# Designing an antibody against a YgiT-type zinc finger protein

The target is a YgiT-type zinc finger domain-containing protein from Syntrophobacterales.

Target sequence: MCFHQKVRCVCGKEEAYIFHKDNILPEEVVIEVFCPECSNRAEWNPEEMIRDGGWIIHYDMEIAEYFFKQKKISYRLTPEFIFDKEYCSWYGLSPHDIEENRRLSEEIAGIKHASLRDYYEAFRKRRIERVKELQKQGFRKAMDPH

Starting antibody Fv, numbered sequentially along each chain: VH: EVQLVESGGGLVQPGGSLRLSCAASEFNISKYAMSWVRQAPGKGLEWVSVIFRRGGTLYADSVKGRFTISRDNSKNTLYLQMNSLRAEDTGVYYCARLDDLLLAYWGQGTLVTVSS VL: DIQMTQSPSSLSASVGDRVTITCQASQDNGVDANWYQQKPGKAPKLLIFDNTKLQTGVPSRFSASGSGTDFTFTISSLQPEDIATYYCHQYGFYSETFGQGTRLEIK

Backbone model:
């Protein structure tokens, strides 16, 4: 399941849904957001901020690094990496994902006895199906102001 | 040298409250994430909470809703407010400073005993 | 979240012995292990981080390795000052997790 958070602009009048690439980040990773009318109030910092649809999202990059520390990634963690521009990306490391993977393991355990190759293909197909299911449910990036 | 000194531990009845303090010296507490870790008598280490530089917090499930981590940058002091205390909260409470998100510097600990 | 199980719970060895402690995570999600030393009556001390990296000032007789769910900590030649309890540690998604500890004693 793809996690998103509902965040209110600093003005208090506008709200957005913000999607995170790996579903492992807590709500505290978003310090503040600026709606299109409030965007000129932000002190722009590309090391901690991203623009999307006229919105500015300000991330706590320390929190982001804390949660990604358990992963060996070969590139620098950036706001662009965290933000999901298209739809929720699915990586399988949240507690929600761990529980779902456990259930899948149990569902396909019989296949493992017959073939390890078929077992790993069942996992891969299920992940593809999960992405398609999220797309059908209408999961999208943070709200665009039109 | 970096120093962390915990205080405020003591004996408290179940359901009671206690506030722990961690005084920092030789560094500015506002520049680092800070954590509490506890250890029941004769038992292992249990992570309790972290506060990040910009004020975001995380808690262990065993203490969510009962404990609050905070700090006062003007006093260079980290706090742990503990409410609705239970016998299983008994232990030595350490504060720690995170360097590169690792528990690199630890205080000496303060003992909390929750008993009737 | 992730649970860490250490073996053995306690260990007695002679000066100069090779000592091995193991730690098993409840599941593999690509997480490195860290190792802490706690001497009696003292705060814990970080020894090894990210599976294999020694913290500054830690003697080279300490080492660690591992992958997946299985992690190993080794003292190549036990010294008297190594009497302590040793803990493995990993980050979870919403918390941090320590193993239950291994008490090391000198014969």
């Amino acid at each position: 399941m793809c996690f998103h958070q509902k965040v209110r602009c600093v003005c208090g009048k506008e709200e957005a849904y913000i999607f995170h690439k790996d579903n492992i980040l807590p709500e505290e990773v978003v310090i503040e957001v600026f709606c299109p009318e409030c965007s000129n109030r932000a002190e722009w910092n590309p090391e901690e901020m991203i623009r999307d649809g006229g919105w500015i999202i300000h991330y706590d990059m320390e929190i982001a690094e804390y949660f990604f520390k358990q992963k060996k990634i070969s590139y620098r963690l950036t706001p662009e990496f965290i933000f999901d521009k298209e739809y929720c990306s699915w990586y399988g490391l949240s507690p929600h994902d761990i529980e779902e993977n456990r259930r899948l393991s149990e569902e396909i355990a019989g296949i493992k006895h017959a073939s390890l190759r078929d077992y790993y293909e069942a996992f891969r197909k299920r992940r593809i199906e999960r992405v398609k299911e999220l797309q059908k449910q209408g999961f999208r990036k943070a709200m665009d102001p039109h | 040298e970096v120093q962390l000194v915990e205080s405020g531990g003591g004996l408290v009845q179940p359901g009671g409250s206690l506030r722990l303090s961690c005084a920092a010296s030789e560094f500015n507490i506002s520049k680092y994430a800070m954590s509490w870790v506890r250890q029941a008598p004769g038992k292992g280490l249990e992570w309790v909470s972290v506060i990040f530089r910009r004020g975001g917090t995380l808690y262990a499930d065993s203490v969510k809703g009962r404990f609050t981590i905070s700090r006062d940058n003007s006093k260079n002091t980290l706090y742990l407010q503990m409410n609705s205390l239970r016998a299983e909260d008994t232990g030595v409470y350490y504060c720690a400073r995170l360097d590169d998100l690792l528990l690199a510097y630890w205080g000496q600990g303060t003992l909390v005993t929750v008993s009737s | 979240d992730i649970q860490m199980t250490q073996s053995p719970s306690s260990l007695s060895a002679s000066v100069g012995d090779r000592v091995t402690i193991t730690c098993q995570a409840s599941q593999d999600n690509g997480v490195d292990a860290n190792w802490y030393q706690q001497k009696p009556g003292k705060a814990p001390k970080l020894l090894i981080f990210d599976n294999t990296k020694l913290q500054t000032g830690v003697p080279s007789r300490f080492s660690a390795s591992g992958s997946g769910t299985d992690f190993t900590f080794t003292i190549s030649s036990l010294q008297p000052e190594d009497i302590a309890t040793y803990y493995c540690h990993q980050y979870g998604f919403y918390s941090e997790t320590f193993g239950q500890g291994t008490r090391l004693e000198i014969k």

Every structure and change in binding described here is predicted, and none is measured.

## CDR-H3 and CDR-L3

What does L to F at heavy position 101 do, where the leucine packs against target E65, Y66 and K69? Predicted affinity increases, and this becomes the working design. The phenylalanine keeps those contacts and adds E62, so a broad ring probably covers more of this helix face.

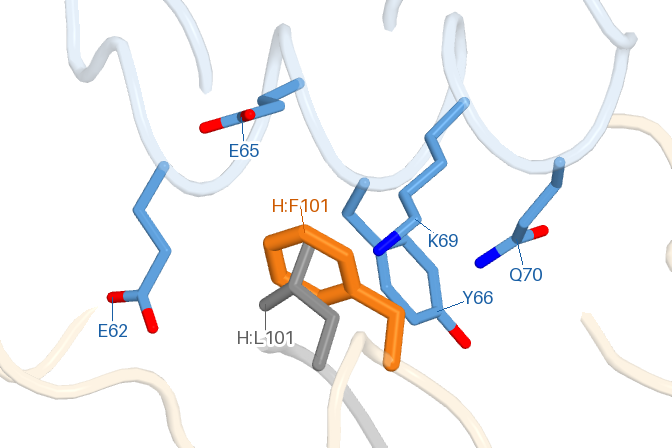
Heavy L to F at position 101 beside target E62, E65, Y66 and K69, with the old side chain gray, the new orange and the target blue. Only one of the repeated predictions is pictured each time, with dashes for its possible hydrogen bonds; a bond that most other predictions lack is treated as absent in the text.

Light E96 hydrogen-bonds to target Y66, so how does E to Q at position 96 fare? It ranks lower and is dropped. The pose shifts, and the glutamine only grazes Y66. A charged carboxylate is likely a better partner for the tyrosine hydroxyl than a neutral amide.

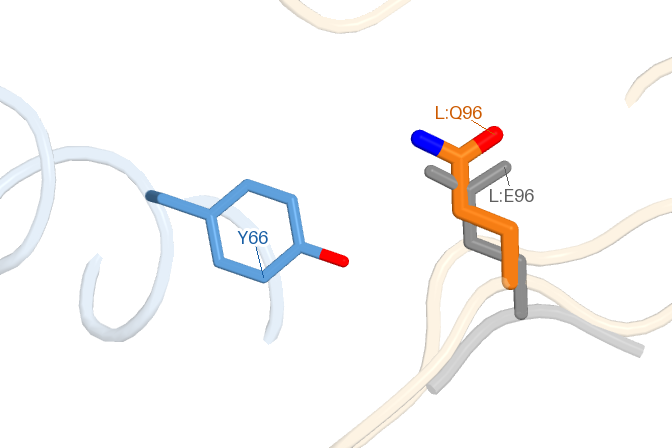
Light E to Q at position 96 near target Y66, with the old binder overlaid on the new pose.

Light F93 brushes target I24 and F67. What follows from F to G at position 93? The design outperforms in silico and is carried forward. Glycine makes only faint contact with Y66, F67 and Q70, but losing the ring may let the loop settle against the helix.

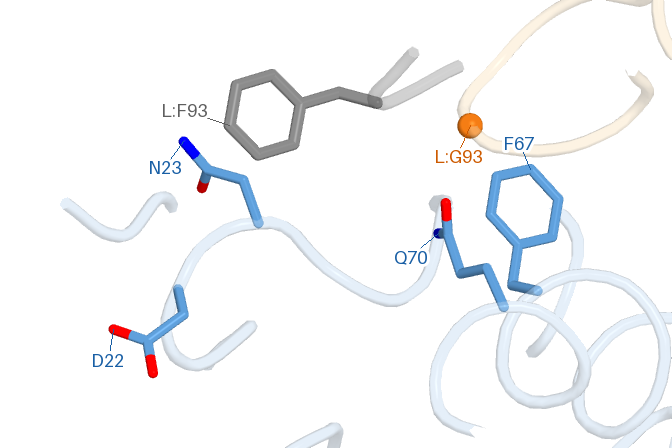
Light F to G at position 93 near target F67 and Q70.

## CDR-H2 and the surrounding loops

What if G to L at heavy position 56 accompanies G to T at light position 92? The heavy glycine skims target I63, and the light one Y66 and Q70. The pair is predicted to weaken binding and is discarded.

L56 packs against E28 and I63, T92 grazes Q70, and heavy R54 gains contacts with I31 and D60. However, heavy F52 loses I63, light Y94 loses P26, and heavy D100 loses its backbone hydrogen bond to K69. Added bulk at either site may displace these neighbors.

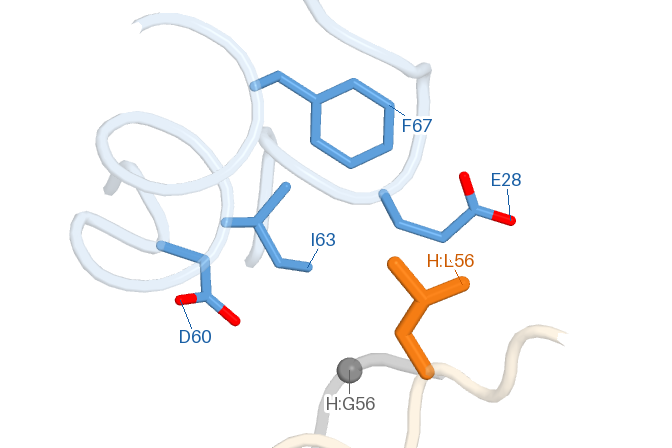
Heavy G to L at position 56 among target E28, D60, I63 and F67.

Heavy R54 forms a salt bridge with target E48 and touches D60, while light Y91 packs against Y66 and K69 and hydrogen-bonds to the latter. How do R to K at heavy position 54 and Y to M at light position 91 fare together? They rank higher, and both enter the working design.

K54 keeps the arginine's contacts and adds I31, while M91 keeps the packing without the hydrogen bond. These slimmer, flexible side chains may fit more easily, though neither can be credited alone.

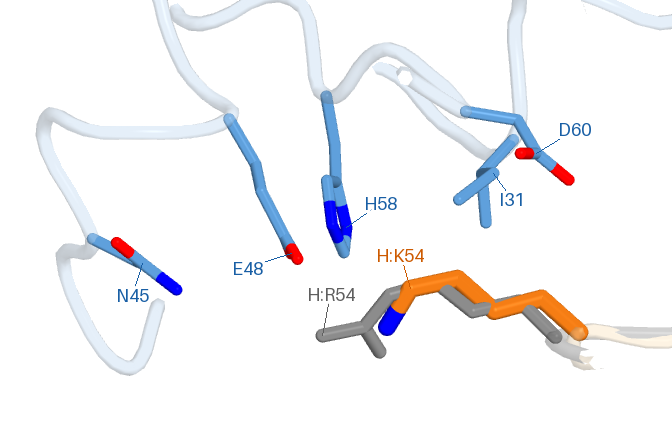
Heavy R to K at position 54 among target I31, E48 and D60.

In the working design, the backbone of light G93 now hydrogen-bonds to target Q70. What does G to F at position 93 do here? Predicted affinity decreases, so glycine stays. The ring reaches target I24, L93 and I98, but this packing apparently does not repay the loss of the Q70 bond.

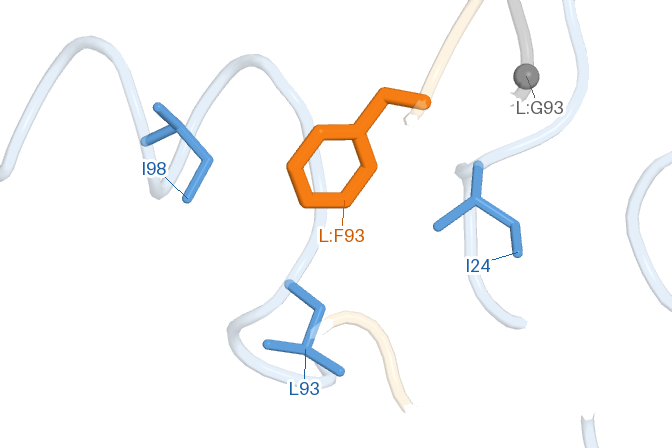
Light G to F at position 93 near target I24, L93 and I98, with the old binder overlaid on the new pose.

Heavy R53 holds target E62 through packing, a backbone hydrogen bond and a salt bridge. What happens with R to Y at position 53? The design ranks far lower and is set aside.

Tyrosine keeps the packing and backbone bond but cannot form the salt bridge, which is probably the main cost. Heavy K54 also trades its D60 contact for a backbone bond to E62, and heavy F101 loses E62.

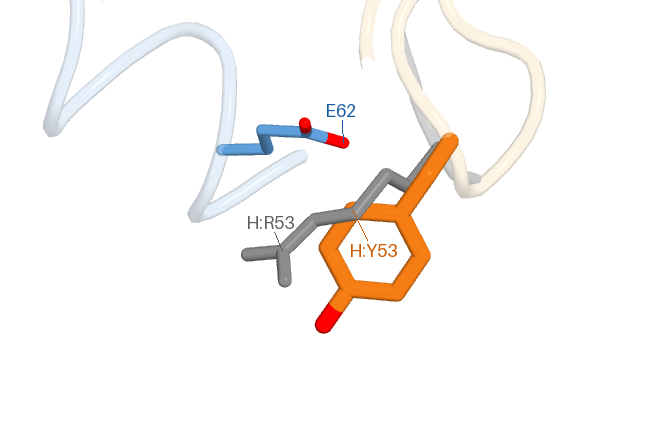
Heavy R to Y at position 53 beside target E62, with the old binder overlaid on the new pose.

Heavy A104 has no steady target contact, and light G92 only grazes target Q70. What comes of A to V at heavy position 104 with G to Y at light position 92? The pair underperforms in silico and is not kept. V104 still makes no steady contact, and Y92 merely brushes Q70 and K71. The contacts do not explain the decline.

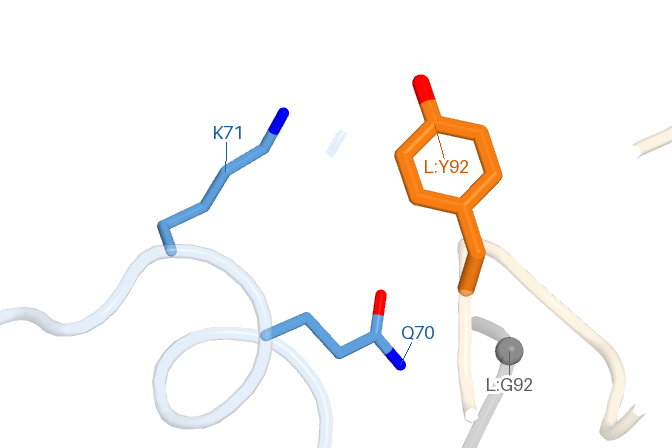
Light G to Y at position 92 near target Q70 and K71.

How does F to L at heavy position 52 affect a site that packs against target E62, I63 and Y66? It is predicted to weaken binding greatly, so phenylalanine remains.

Leucine touches the same residues, but its neighbors rearrange. Heavy R53 loses packing on E62, K54 loses D60, and D100 loses its bond to K69, despite new bonds from heavy K54 to E62 and heavy K64 to E28. The ring may be what seats the surrounding loops.

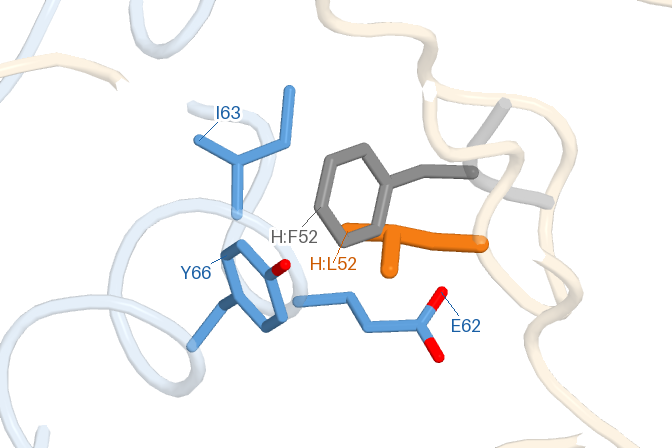
Heavy F to L at position 52 against target E62, I63 and Y66.

## The CDR3 loops and heavy position 56

Heavy F101 spans target E62, E65, Y66 and K69. What is the effect of F to I at position 101? Predicted affinity decreases sharply, and the substitution is dropped. Isoleucine reaches only Y66 and K69, and heavy K54 loses D60. As the comparison with leucine also suggests, a smaller aliphatic side chain seems to cover too little of the helix.

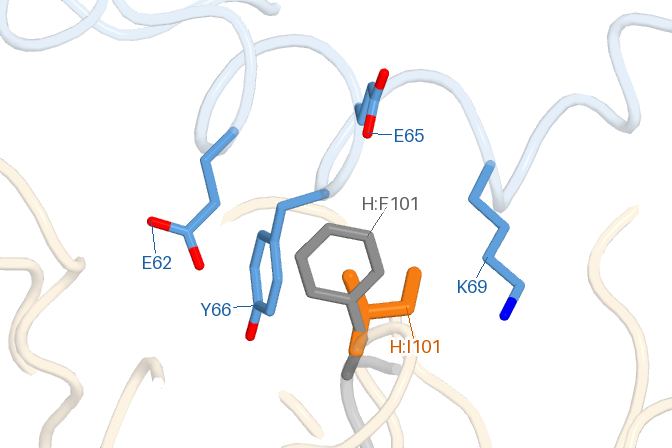
Heavy F to I at position 101 beside target E62, E65, Y66 and K69.

Heavy G56 skims target I63, and the backbone of heavy D100 bonds to K69. How does the design respond to G to D at position 56 plus D to F at position 100? It ranks far lower and is discarded.

The model cannot place this antibody reliably, so its contacts are unknown. An aspartate near target E28 and D60 could be repelled, or the ring could disturb CDR-H3, but both ideas are speculative.

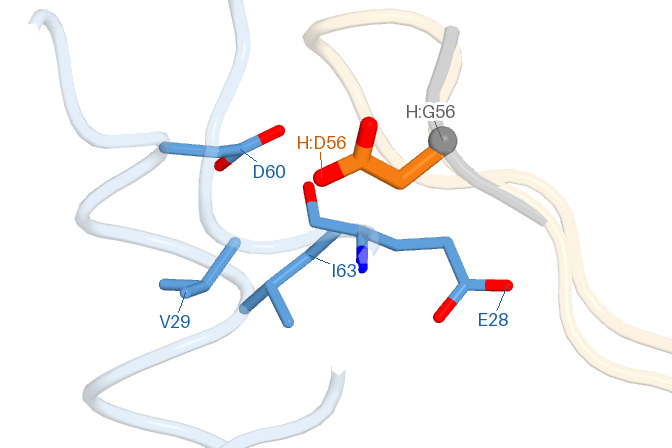
Heavy G to D at position 56 near target E28, D60 and I63, with the variant overlaid on the earlier pose.

What does G to D at light position 93 do, given the glycine's backbone bond to target Q70? The design underperforms in silico by a wide margin and is not kept. Aspartate gains a salt bridge to K71, but the Q70 bond disappears and light D32 stops packing against K72. As with phenylalanine, a side chain here probably disrupts the loop's close fit.

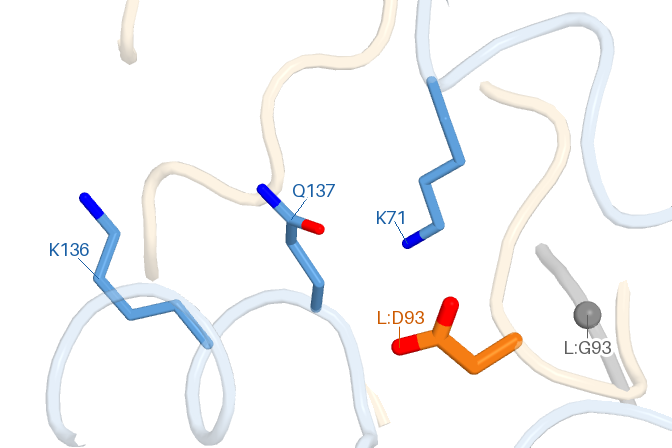
Light G to D at position 93 near target K71, with the old binder overlaid on the new pose.

## The light-chain loops around target K69 to K72

Light D50 makes only glancing contact with target K69. How does D to Y at position 50 compare? It ranks lower, leaving the working design unchanged. Tyrosine also just grazes K69, and heavy D100 loses its bond to that lysine. Replacing a nearby negative charge with a bulky ring may unsettle K69.

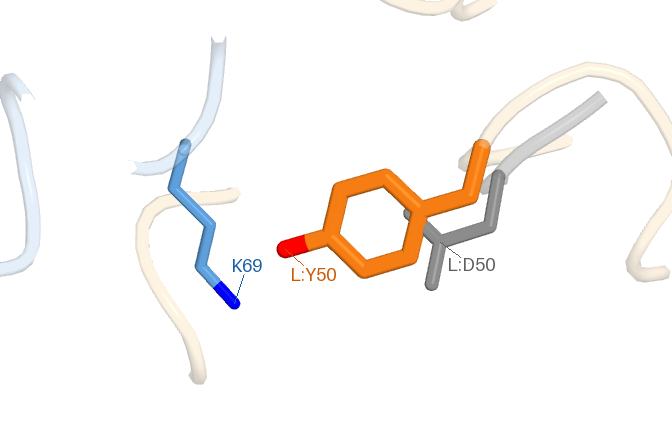
Light D to Y at position 50 near target K69.

Light G30 brushes target Q70, K71 and K72, while light G93 bonds to Q70. What results from G to S at position 30 with G to Y at position 93? Predicted affinity decreases, and both glycines stay. S30 skims Q70 and K72, and Y93 packs against I24 without the Q70 bond. That matches the other replacements of G93, although the serine may contribute.

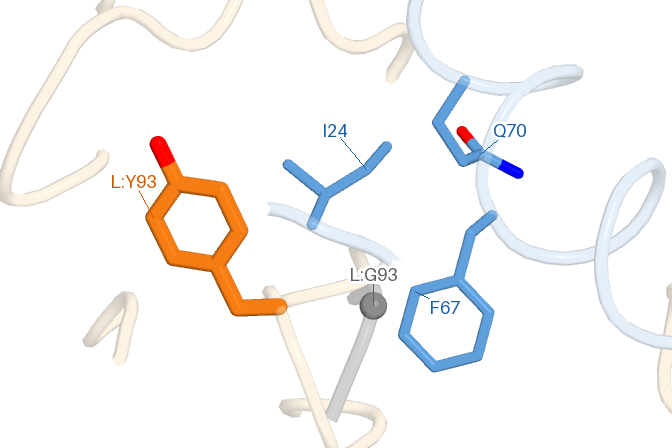
Light G to Y at position 93 near target I24, F67 and Q70.

What about N to W at light position 29, where the asparagine grazes target Q70 and K71? The substitution is predicted to weaken binding and is dropped. Tryptophan only brushes Q70, so its large ring appears to find no pocket, but such faint contacts explain little.

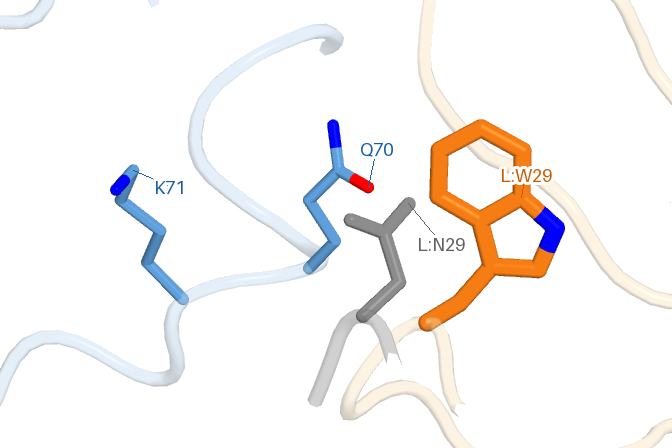
Light N to W at position 29 near target Q70 and K71.

## The whole interface

The best design carries heavy R to K at position 54 and L to F at position 101, with light Y to M at position 91 and F to G at position 93. It ranks far higher than the start, and its predicted interface is moderately confident.

Final sequences: VH: EVQLVESGGGLVQPGGSLRLSCAASEFNISKYAMSWVRQAPGKGLEWVSVIFRKGGTLYADSVKGRFTISRDNSKNTLYLQMNSLRAEDTGVYYCARLDDFLLAYWGQGTLVTVSS VL: DIQMTQSPSSLSASVGDRVTITCQASQDNGVDANWYQQKPGKAPKLLIFDNTKLQTGVPSRFSASGSGTDFTFTISSLQPEDIATYYCHQMGGYSETFGQGTRLEIK

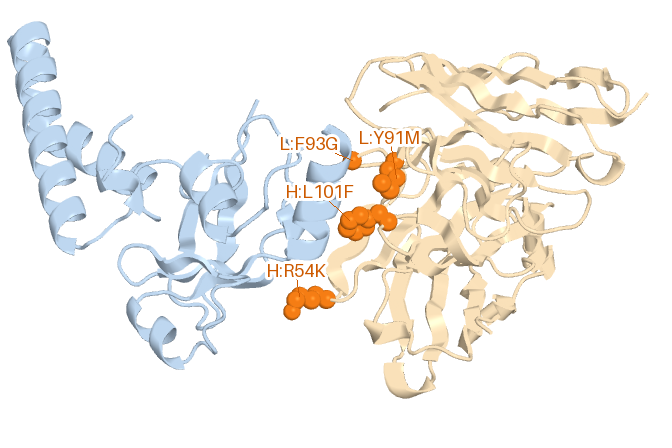
The final complex, with the target pale blue, the binder pale orange and the side chains that differ from the start as orange spheres.

The predictions favor a binder that covers the target helix from E62 to K69 with aromatic rings at heavy positions 52 and 101. They favor positive charge at heavy 53, facing E62, and a carboxylate at light 96 for Y66. Glycine at light 93 leaves the backbone free to bond with Q70.

Heavy K54, paired with target E48, and light M91, against Y66 and K69, are supported only as a pair. Heavy D100 bonding to K69 and light D32 pairing with K72 also persist, though neither is tested alone.

The predictions disfavor aliphatic replacements for the two rings, loss of charge at heavy 53 or light 96, and each side chain tried at light 93. Bulky aromatics at light 29 and 50 also rank lower, as do the paired substitutions that fill heavy 56 or light 92.